# A two-helix minibinder against inosine-5'-monophosphate dehydrogenase

The surface covered by the binder ran along one face of a target helix, across the loop that followed, and over a short helical stretch to some charged and polar loop residues. It offered nonpolar side chains to pack against and exposed backbone for hydrogen bonds. It belonged to inosine-5'-monophosphate dehydrogenase from Gammaproteobacteria, an enzyme of guanine nucleotide synthesis.

Target sequence: MTTTMLVREVMTSPSPFVKQGSDLGEVVKTLLEHGVFGLPVINDQHNLVGFVSEQDCIHTVLVSSYHCEGSPIVDEVMSREVLSVEADMSIIDLAQKMGKNKPKSYPVTEDGQLIGLVTRSAILESLWENRASCDLPNSKT

Starting binder, 90 residues: QDLGQLNEAEVRAFYMRNFRADLRESADIFRGIMRRADELEDESEGEAEVAAIRAERDRQLEALIAFYQGLLDPLYALYRRLLAIAKARQ

Predicted starting complex, target first:
Amino acid sequence: MTTTMLVREVMTSPSPFVKQGSDLGEVVKTLLEHGVFGLPVINDQHNLVGFVSEQDCIHTVLVSSYHCEGSPIVDEVMSREVLSVEADMSIIDLAQKMGKNKPKSYPVTEDGQLIGLVTRSAILESLWENRASCDLPNSKT
Amino acid sequence: QDLGQLNEAEVRAFYMRNFRADLRESADIFRGIMRRADELEDESEGEAEVAAIRAERDRQLEALIAFYQGLLDPLYALYRRLLAIAKARQ
């Protein structure tokens, strides 16, 4: 029970996402509404096809910011090589694979379909809570 | 192709095709610059080395932005001129 915390147990489900063909304005709105640093991009079959980060959006705005017409679409700015994780991956294994400069969030997939989003913060919170249960100063905080 | 003969829809399609192609290229290069800097930082051992890596990354990003602004600004100006021409023929 405590030996395996799985990604599915700490991920956000359902995941926020945008669809292929979404314009950048919709991407930015969705990022801000959900308070996330990146969004999975899905096709009509709910398969993960890309990932667009806050940094991708900032860069795109900087290179195109004064042109009011012709909003970019997510397909042109997203990463098509997506770093995703399986729901059955252990949190410890994922934490060991994360470097200080790796993505802040990972799409969670099952058979290629998007089922959740796990953040570095959620992973840290889970690891911290499990650590505290092992060493009990009965004091709170 | 005679750009002066395009109707409004064709002018918008011409603009969007070129705009999106440039953005896609810029985005790919941007991610490459960021990935390389991240790889170098993972290998670094000291704050001075990290600072140098980030300074070079920032120089490359500034150059990338300036380059693509230099492509997109004239493209937008051309688009607006072509759109005005197409509207005048209606």

Every structure and every shift in binding described here came from computation, and none was checked by experiment. At each step, a script made one or two swaps in the best design so far, which we call the reference.

## 1. Y76H

We began on the binder's second helix, where Tyr76 rested against the target's His67, and Y76H put a smaller, more polar ring in its place. Predicted binding was essentially unchanged, so the starting design remained the reference.

The histidine still leaned on His67 and formed a hydrogen bond to the target's Glu69, while the binder's Tyr79 lost its own bond to that glutamate. The gain and the loss may have cancelled.

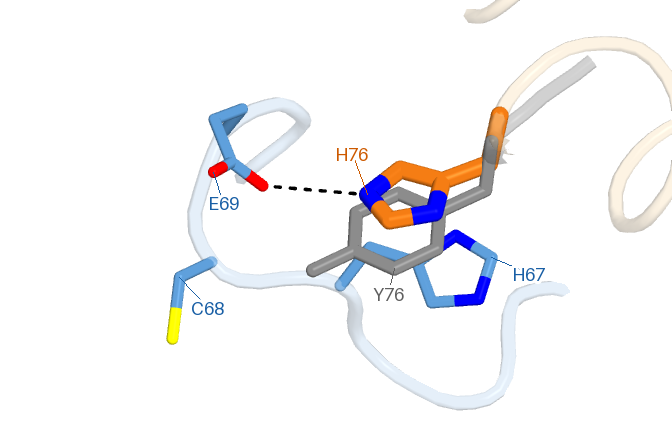
Y76H beside the target's His67, Cys68 and Glu69, with the old side chain in gray, the new one in orange and target residues in blue. Here and below, any dashes link polar atoms that lie close in one sampled model; the description keeps to bonds found in a majority of the models.

## 2. S26H and Y76F

S26H replaced a serine on the binder's first helix that hydrogen-bonded to the target's His59. Y76F removed the hydroxyl from the ring lying on His67. The pair was far less likely to bind, by the model, and was dropped.

No reliable bound arrangement emerged. A histidine might have crowded His59, but the effects of the two swaps could not be separated.

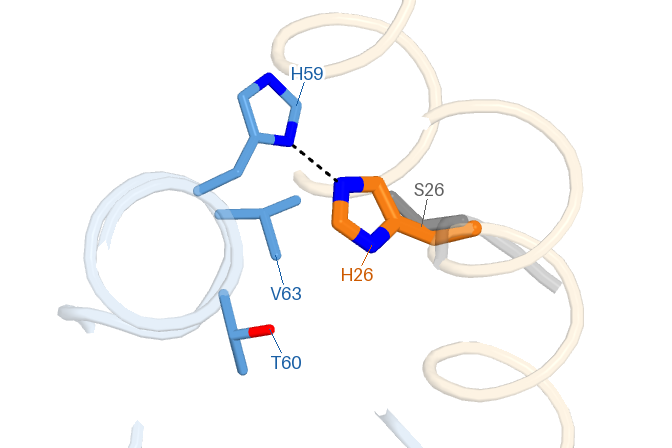
S26H near the target's His59, Thr60 and Val63.

## 3. E41D

The binder's Glu41, on the first helix, only grazed the target's Asn101. E41D shortened it while keeping its charge. Predicted binding stayed about level, and the reference stood.

The aspartate made no lasting contact, although the binder's Asp42 now lay against the target's Lys100. Position 41 probably contributed little with either acid.

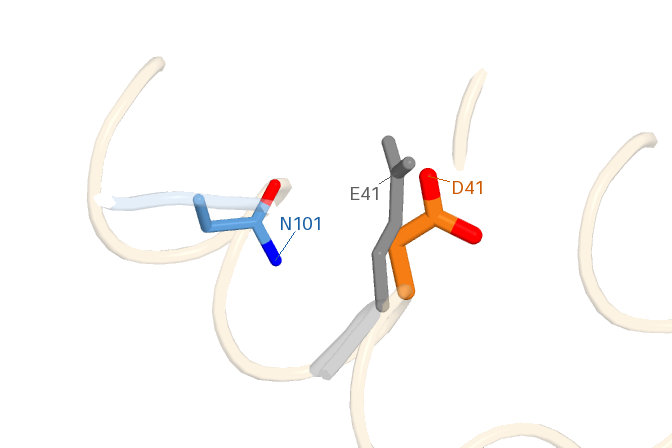
E41D near the target's Asn101.

## 4. Y15K and D38H

These swaps lay far apart on the first helix. Y15K replaced a tyrosine that brushed the target's His67, Glu69 and Gly70, and D38H replaced an aspartate resting on Asn101. Together they were predicted to destabilize the complex severely, and neither was kept.

The model could not place this binder with confidence. A lysine near Glu69 might look attractive, but any benefit it brought did not rescue the pair.

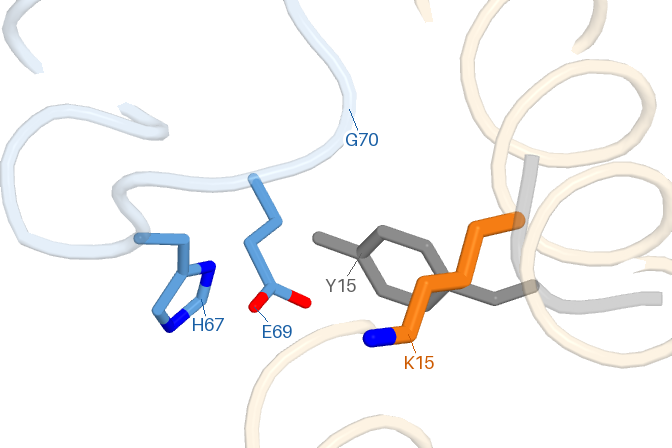
Y15K, overlaid on the reference pose, with the target's His67, Glu69 and Gly70.

## 5. S26A

S26A removed just the hydroxyl of the binder's Ser26, the group that bonded to the target's His59. Predicted binding was sharply reduced, and the serine stayed.

The binder no longer had a dependable pose. Alanine is small and suits a helix, so the missing hydrogen bond was a likelier cause than crowding. Histidine in step 2 had also removed that hydroxyl.

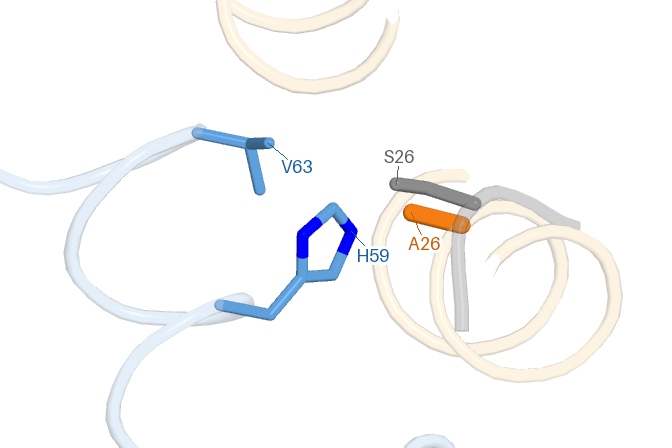
S26A, overlaid on the reference pose, with the target's His59 and Val63.

## 6. R31L

The binder's Arg31 formed a salt bridge with the target's Asp56, hydrogen-bonded to the backbone of Val77 and Met78, and lay against Ser79, though it also sat near the positive Arg80. R31L made it nonpolar. By the model, the variant was much less likely to bind, and it was discarded.

No convincing complex was found. Leucine can make neither the salt bridge nor the side-chain hydrogen bonds, which apparently outweighed any repulsion from Arg80.

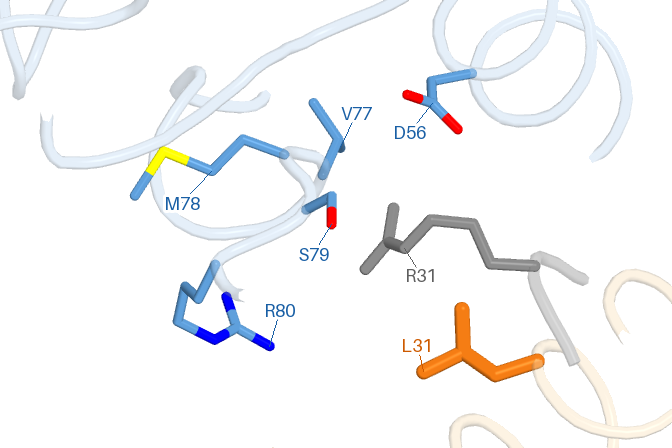
R31L, overlaid on the reference pose, with the target's Asp56 and Val77 through Arg80.

## 7. Y76E

Y76E exchanged the binder's ring on the target's His67 for a flexible, negative side chain. Predicted binding was improved, and this design became the reference.

The glutamate touched both His67 and the target's Glu69, despite sharing the latter's charge. The binder's Tyr79 lost its hydrogen bond to Glu69, but Tyr15 settled onto Glu69 and Gly70 and bonded to the Gly70 backbone. The benefit may therefore have come indirectly, through a closer fit of the first helix against this loop.

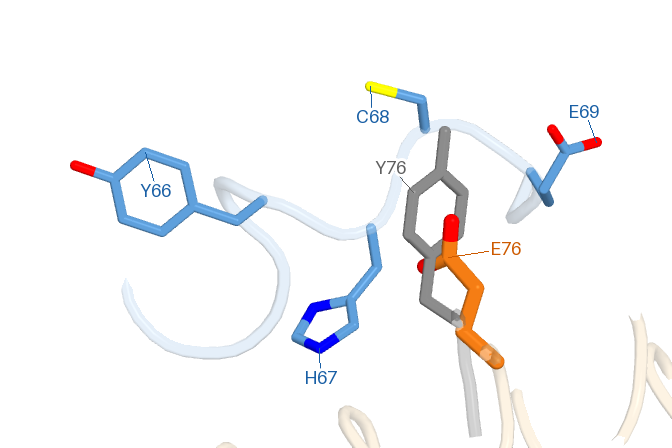
Y76E beside the target's Tyr66, His67, Cys68 and Glu69.

## 8. R20E

On the first helix, the binder's Arg20 lay across the target's Ile73 and Glu76. R20E reversed its charge. The swap was predicted to destabilize the complex greatly, so the reference held.

The model gave no trustworthy pose. An acid facing the target's Glu76 would plausibly be repelled, and its shorter chain would cover less of Ile73.

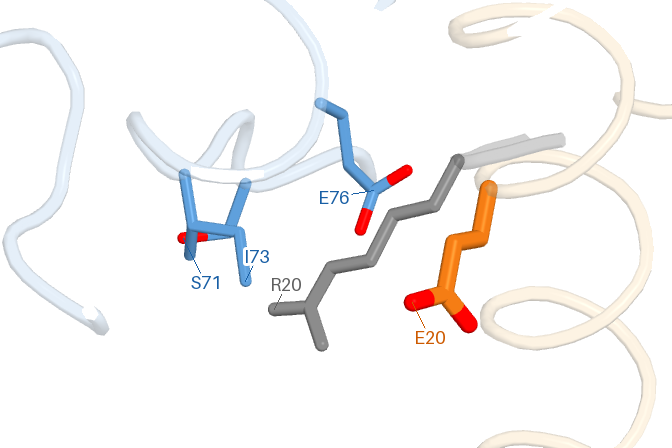
R20E, overlaid on the reference pose, with the target's Ser71, Ile73 and Glu76.

## 9. M16Y

In the reference, the binder's Met16 only skimmed the target's Glu69, Gly70 and Ser71. M16Y introduced a large aromatic ring there. Predicted binding was heavily reduced, and the swap was set aside.

The tyrosine did hydrogen-bond to the Glu69 backbone, so the contacts alone did not explain the loss. Perhaps the rigid ring fitted poorly against the loop.

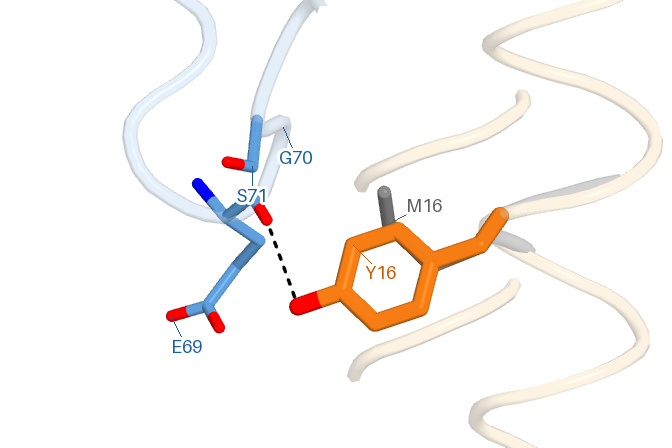
M16Y beside the target's Glu69, Gly70 and Ser71.

## 10. Y15F and E76R

Y15F took the hydroxyl from the binder's Tyr15, which lay on the target's Glu69 and Gly70 and bonded to the Gly70 backbone. E76R reversed the charge of the binder residue touching His67 and Glu69. This design was less likely to bind, by the model, and was not carried forward.

The arginine gained a salt bridge with Glu69 and hydrogen bonds to the backbone of Ser64 and Glu69. The phenylalanine kept its packing but lost the bond to Gly70. Elsewhere, the binder's Arg24 came away from the target's Glu76, and its Leu72 from Ser64. These losses seemingly outweighed the salt bridge, though neither swap could be singled out.

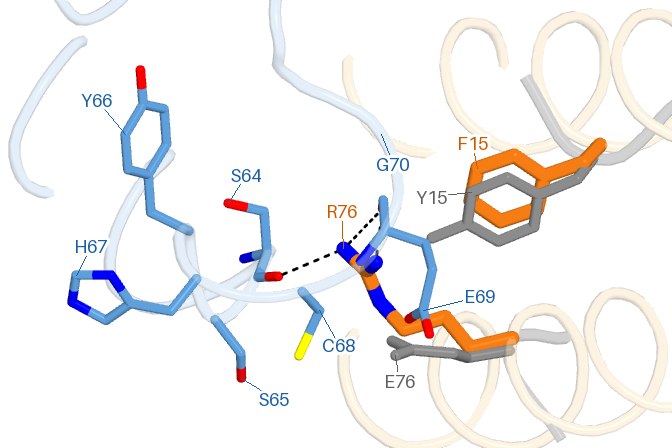
E76R and Y15F along the target's loop region from Ser64 to Gly70.

## 11. D38W

The binder's Asp38 rested on the target's Asn101, with a backbone hydrogen bond between them. D38W put the largest side chain in that spot. Predicted binding fell steeply, and the aspartate was retained.

No well-defined complex remained. Tryptophan may have been too bulky and nonpolar for this polar edge, echoing the pair that placed histidine here in step 4.

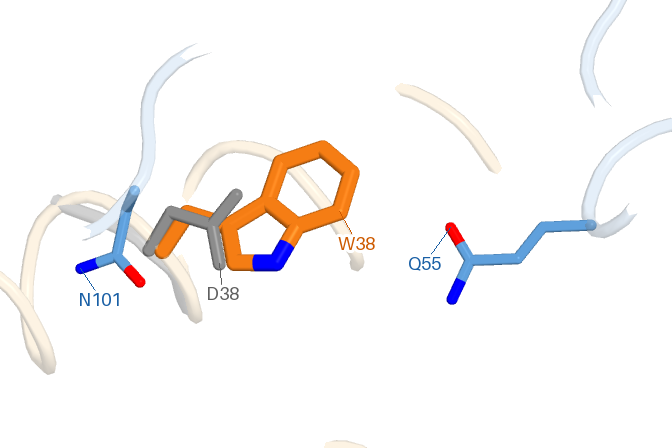
D38W, overlaid on the reference pose, with the target's Gln55 and Asn101.

## 12. D38E and Q69D

D38E lengthened the binder's acid beside the target's Asn101. On the second helix, Q69D replaced a glutamine that bonded to the backbone of the target's Leu62 and packed against Val63. The model made this pair far less likely to bind, and both swaps were dropped.

The binder's position became uncertain. Aspartate cannot donate a hydrogen bond as glutamine does, which offered one explanation, but the longer side chain at 38 could also have mattered.

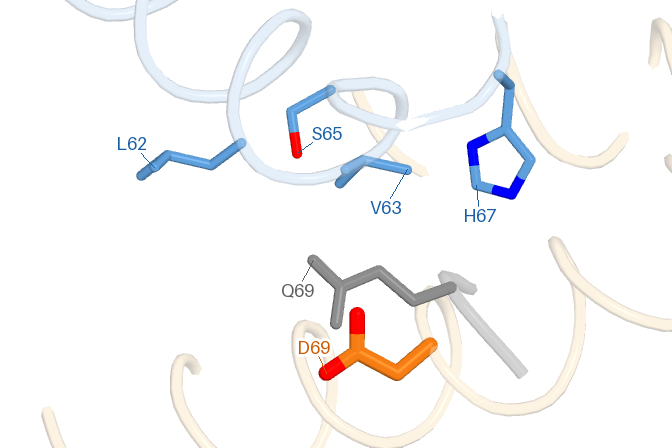
Q69D, overlaid on the reference pose, with the target's Leu62, Val63, Ser65 and His67.

## 13. M16Q and A27S

M16Q placed an amide where the binder's methionine skimmed the target's Glu69, Gly70 and Ser71. A27S added a hydroxyl to the alanine lying on Val77. The pair was predicted to stabilize the complex, and it became the reference, with Y76E retained.

Gln16 hydrogen-bonded to the backbone of Glu69 and Ser71 and nestled against Gly70 and Ser71. Ser27 kept the Val77 contact and bonded to the backbone of the target's Glu76. The binder's own Glu76 also lost contact with the like-charged Glu69. Slim, flexible glutamine may have suited the loop better than tyrosine had, but the credit belonged to both swaps together.

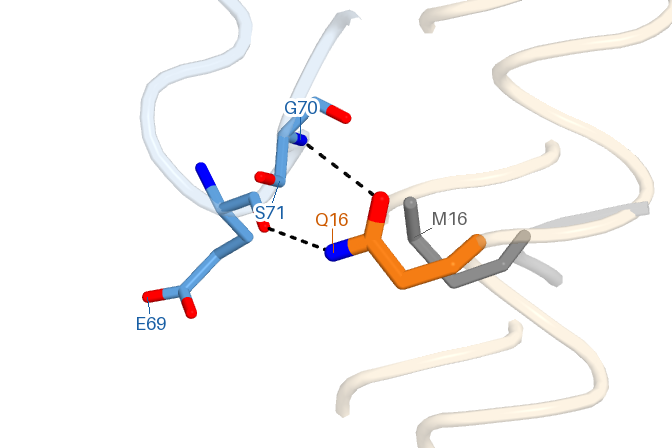
M16Q beside the target's Glu69, Gly70 and Ser71.

## 14. F19D

The ring of the binder's Phe19 lay against the target's Ser64, Gly70, Ser71 and Pro72. F19D substituted a short, charged side chain. Predicted binding was greatly reduced, leaving the reference as it was.

A credible pose was lacking. Aspartate would probably leave a gap where the ring had been and put a charge against the nonpolar Pro72.

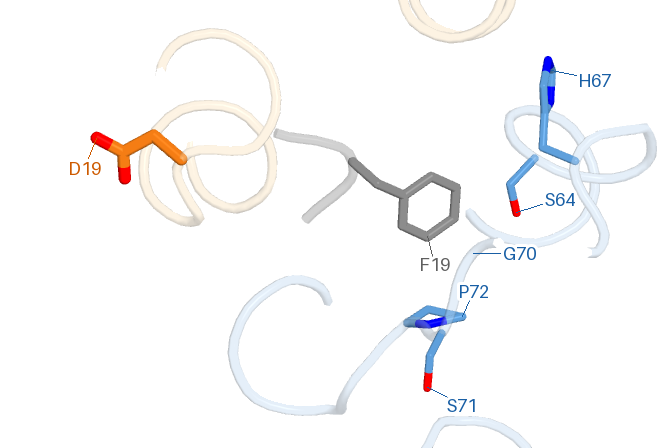
F19D, overlaid on the reference pose, with the target's Ser64, His67, Gly70, Ser71 and Pro72.

## 15. R24L and S26E

R24L replaced a binder arginine that touched the target's Glu76 and sat near the like-charged Arg80. S26E replaced the serine bonded to His59. The combination was predicted to destabilize the complex strongly and was rejected.

The model settled on no secure arrangement. Losing the serine could have been enough, as it was in step 5, so this told us little about leucine at 24.

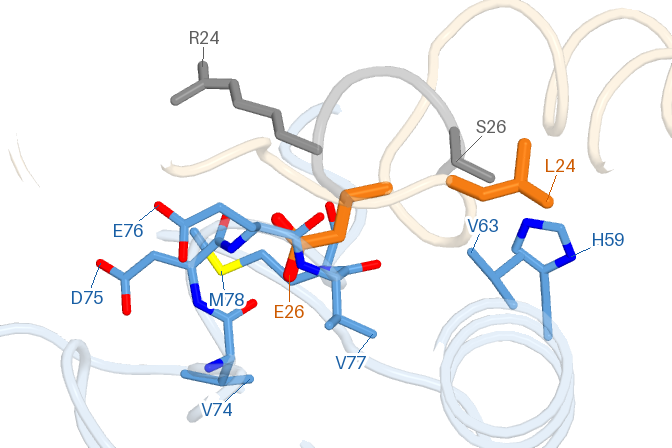
R24L and S26E, overlaid on the reference pose, with the target's His59, Val63 and Val74 through Met78.

## 16. F30L and D42N

F30L shrank the binder's ring that lay on the target's Gln55 and His59. D42N neutralized an aspartate that touched and hydrogen-bonded to Asn101. Mild as both swaps looked, the design was much less likely to bind, by the model, and was not kept.

Its placement on the target was unresolved. Poorer packing on His59, a weaker bond to Asn101, or both could have been responsible.

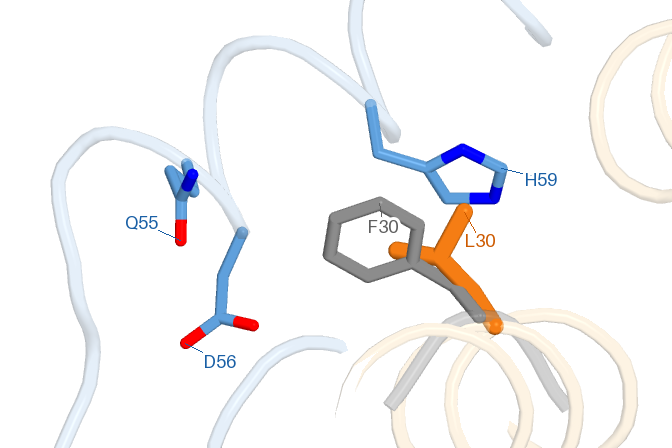
F30L, overlaid on the reference pose, with the target's Gln55, Asp56 and His59.

## 17. E62R

The binder's Glu62, on the second helix, had no steady contact with the target. E62R reversed its charge. Predicted binding dropped sharply, and the reference was unchanged.

No firm pose was obtained, and the interface contacts offered no explanation. The swap might have disturbed the binder's own fold or charge balance.

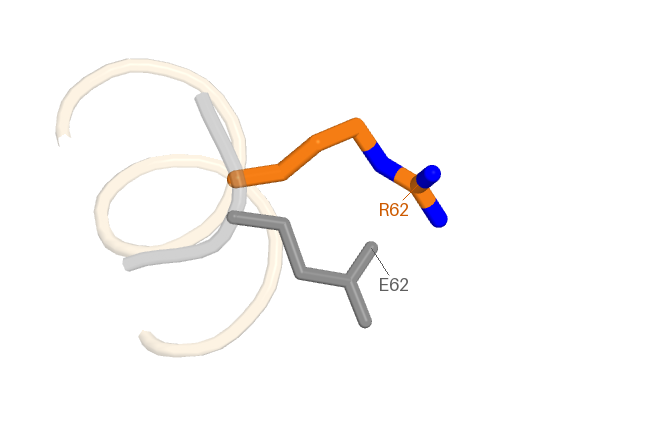
E62R, with no target residue close enough to be drawn.

## What this target wanted from a binder

The best design was the one from step 13, carrying M16Q, A27S and Y76E. It had a confidently modelled interface and was far more likely to bind than the starting design, by the model.

Final sequence: QDLGQLNEAEVRAFYQRNFRADLRESSDIFRGIMRRADELEDESEGEAEVAAIRAERDRQLEALIAFYQGLLDPLEALYRRLLAIAKARQ

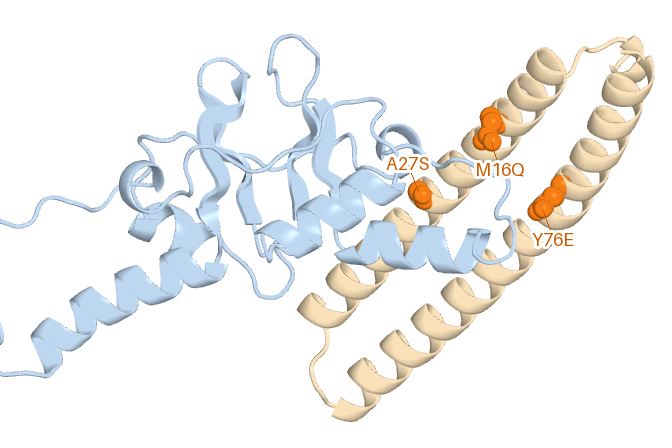
The whole final complex, with the target in pale blue, the binder in pale orange and the side chains that differ from the start as orange spheres.

Along the binder's first helix, the predictions favored an aromatic ring at 19 against the target's Pro72, a long positive side chain at 20 by its Ile73 and Glu76, serine at 26 for His59, and arginine at 31 for Asp56 and the nearby backbone. They also favored polar groups able to reach exposed target backbone, as the binder's Tyr15 did and as Gln16 and Ser27 did when introduced together. A compact aspartate suited position 38 beside the target's Asn101.

On the second helix, the binder's Leu64, Ile65, Gln69 and Leu72 covered the target's helical face around His59, Leu62 and Val63, although none was tested alone. Glutamate was the favored choice at binder position 76, next to the target's His67.

The predictions argued against large rings at 16 or 38, acids at 19 or 20, losing Ser26 or Arg31, and reversing the charge at 62. They also warned against judging a swap by a single contact, since a new hydrogen bond or salt bridge could accompany weaker predicted binding.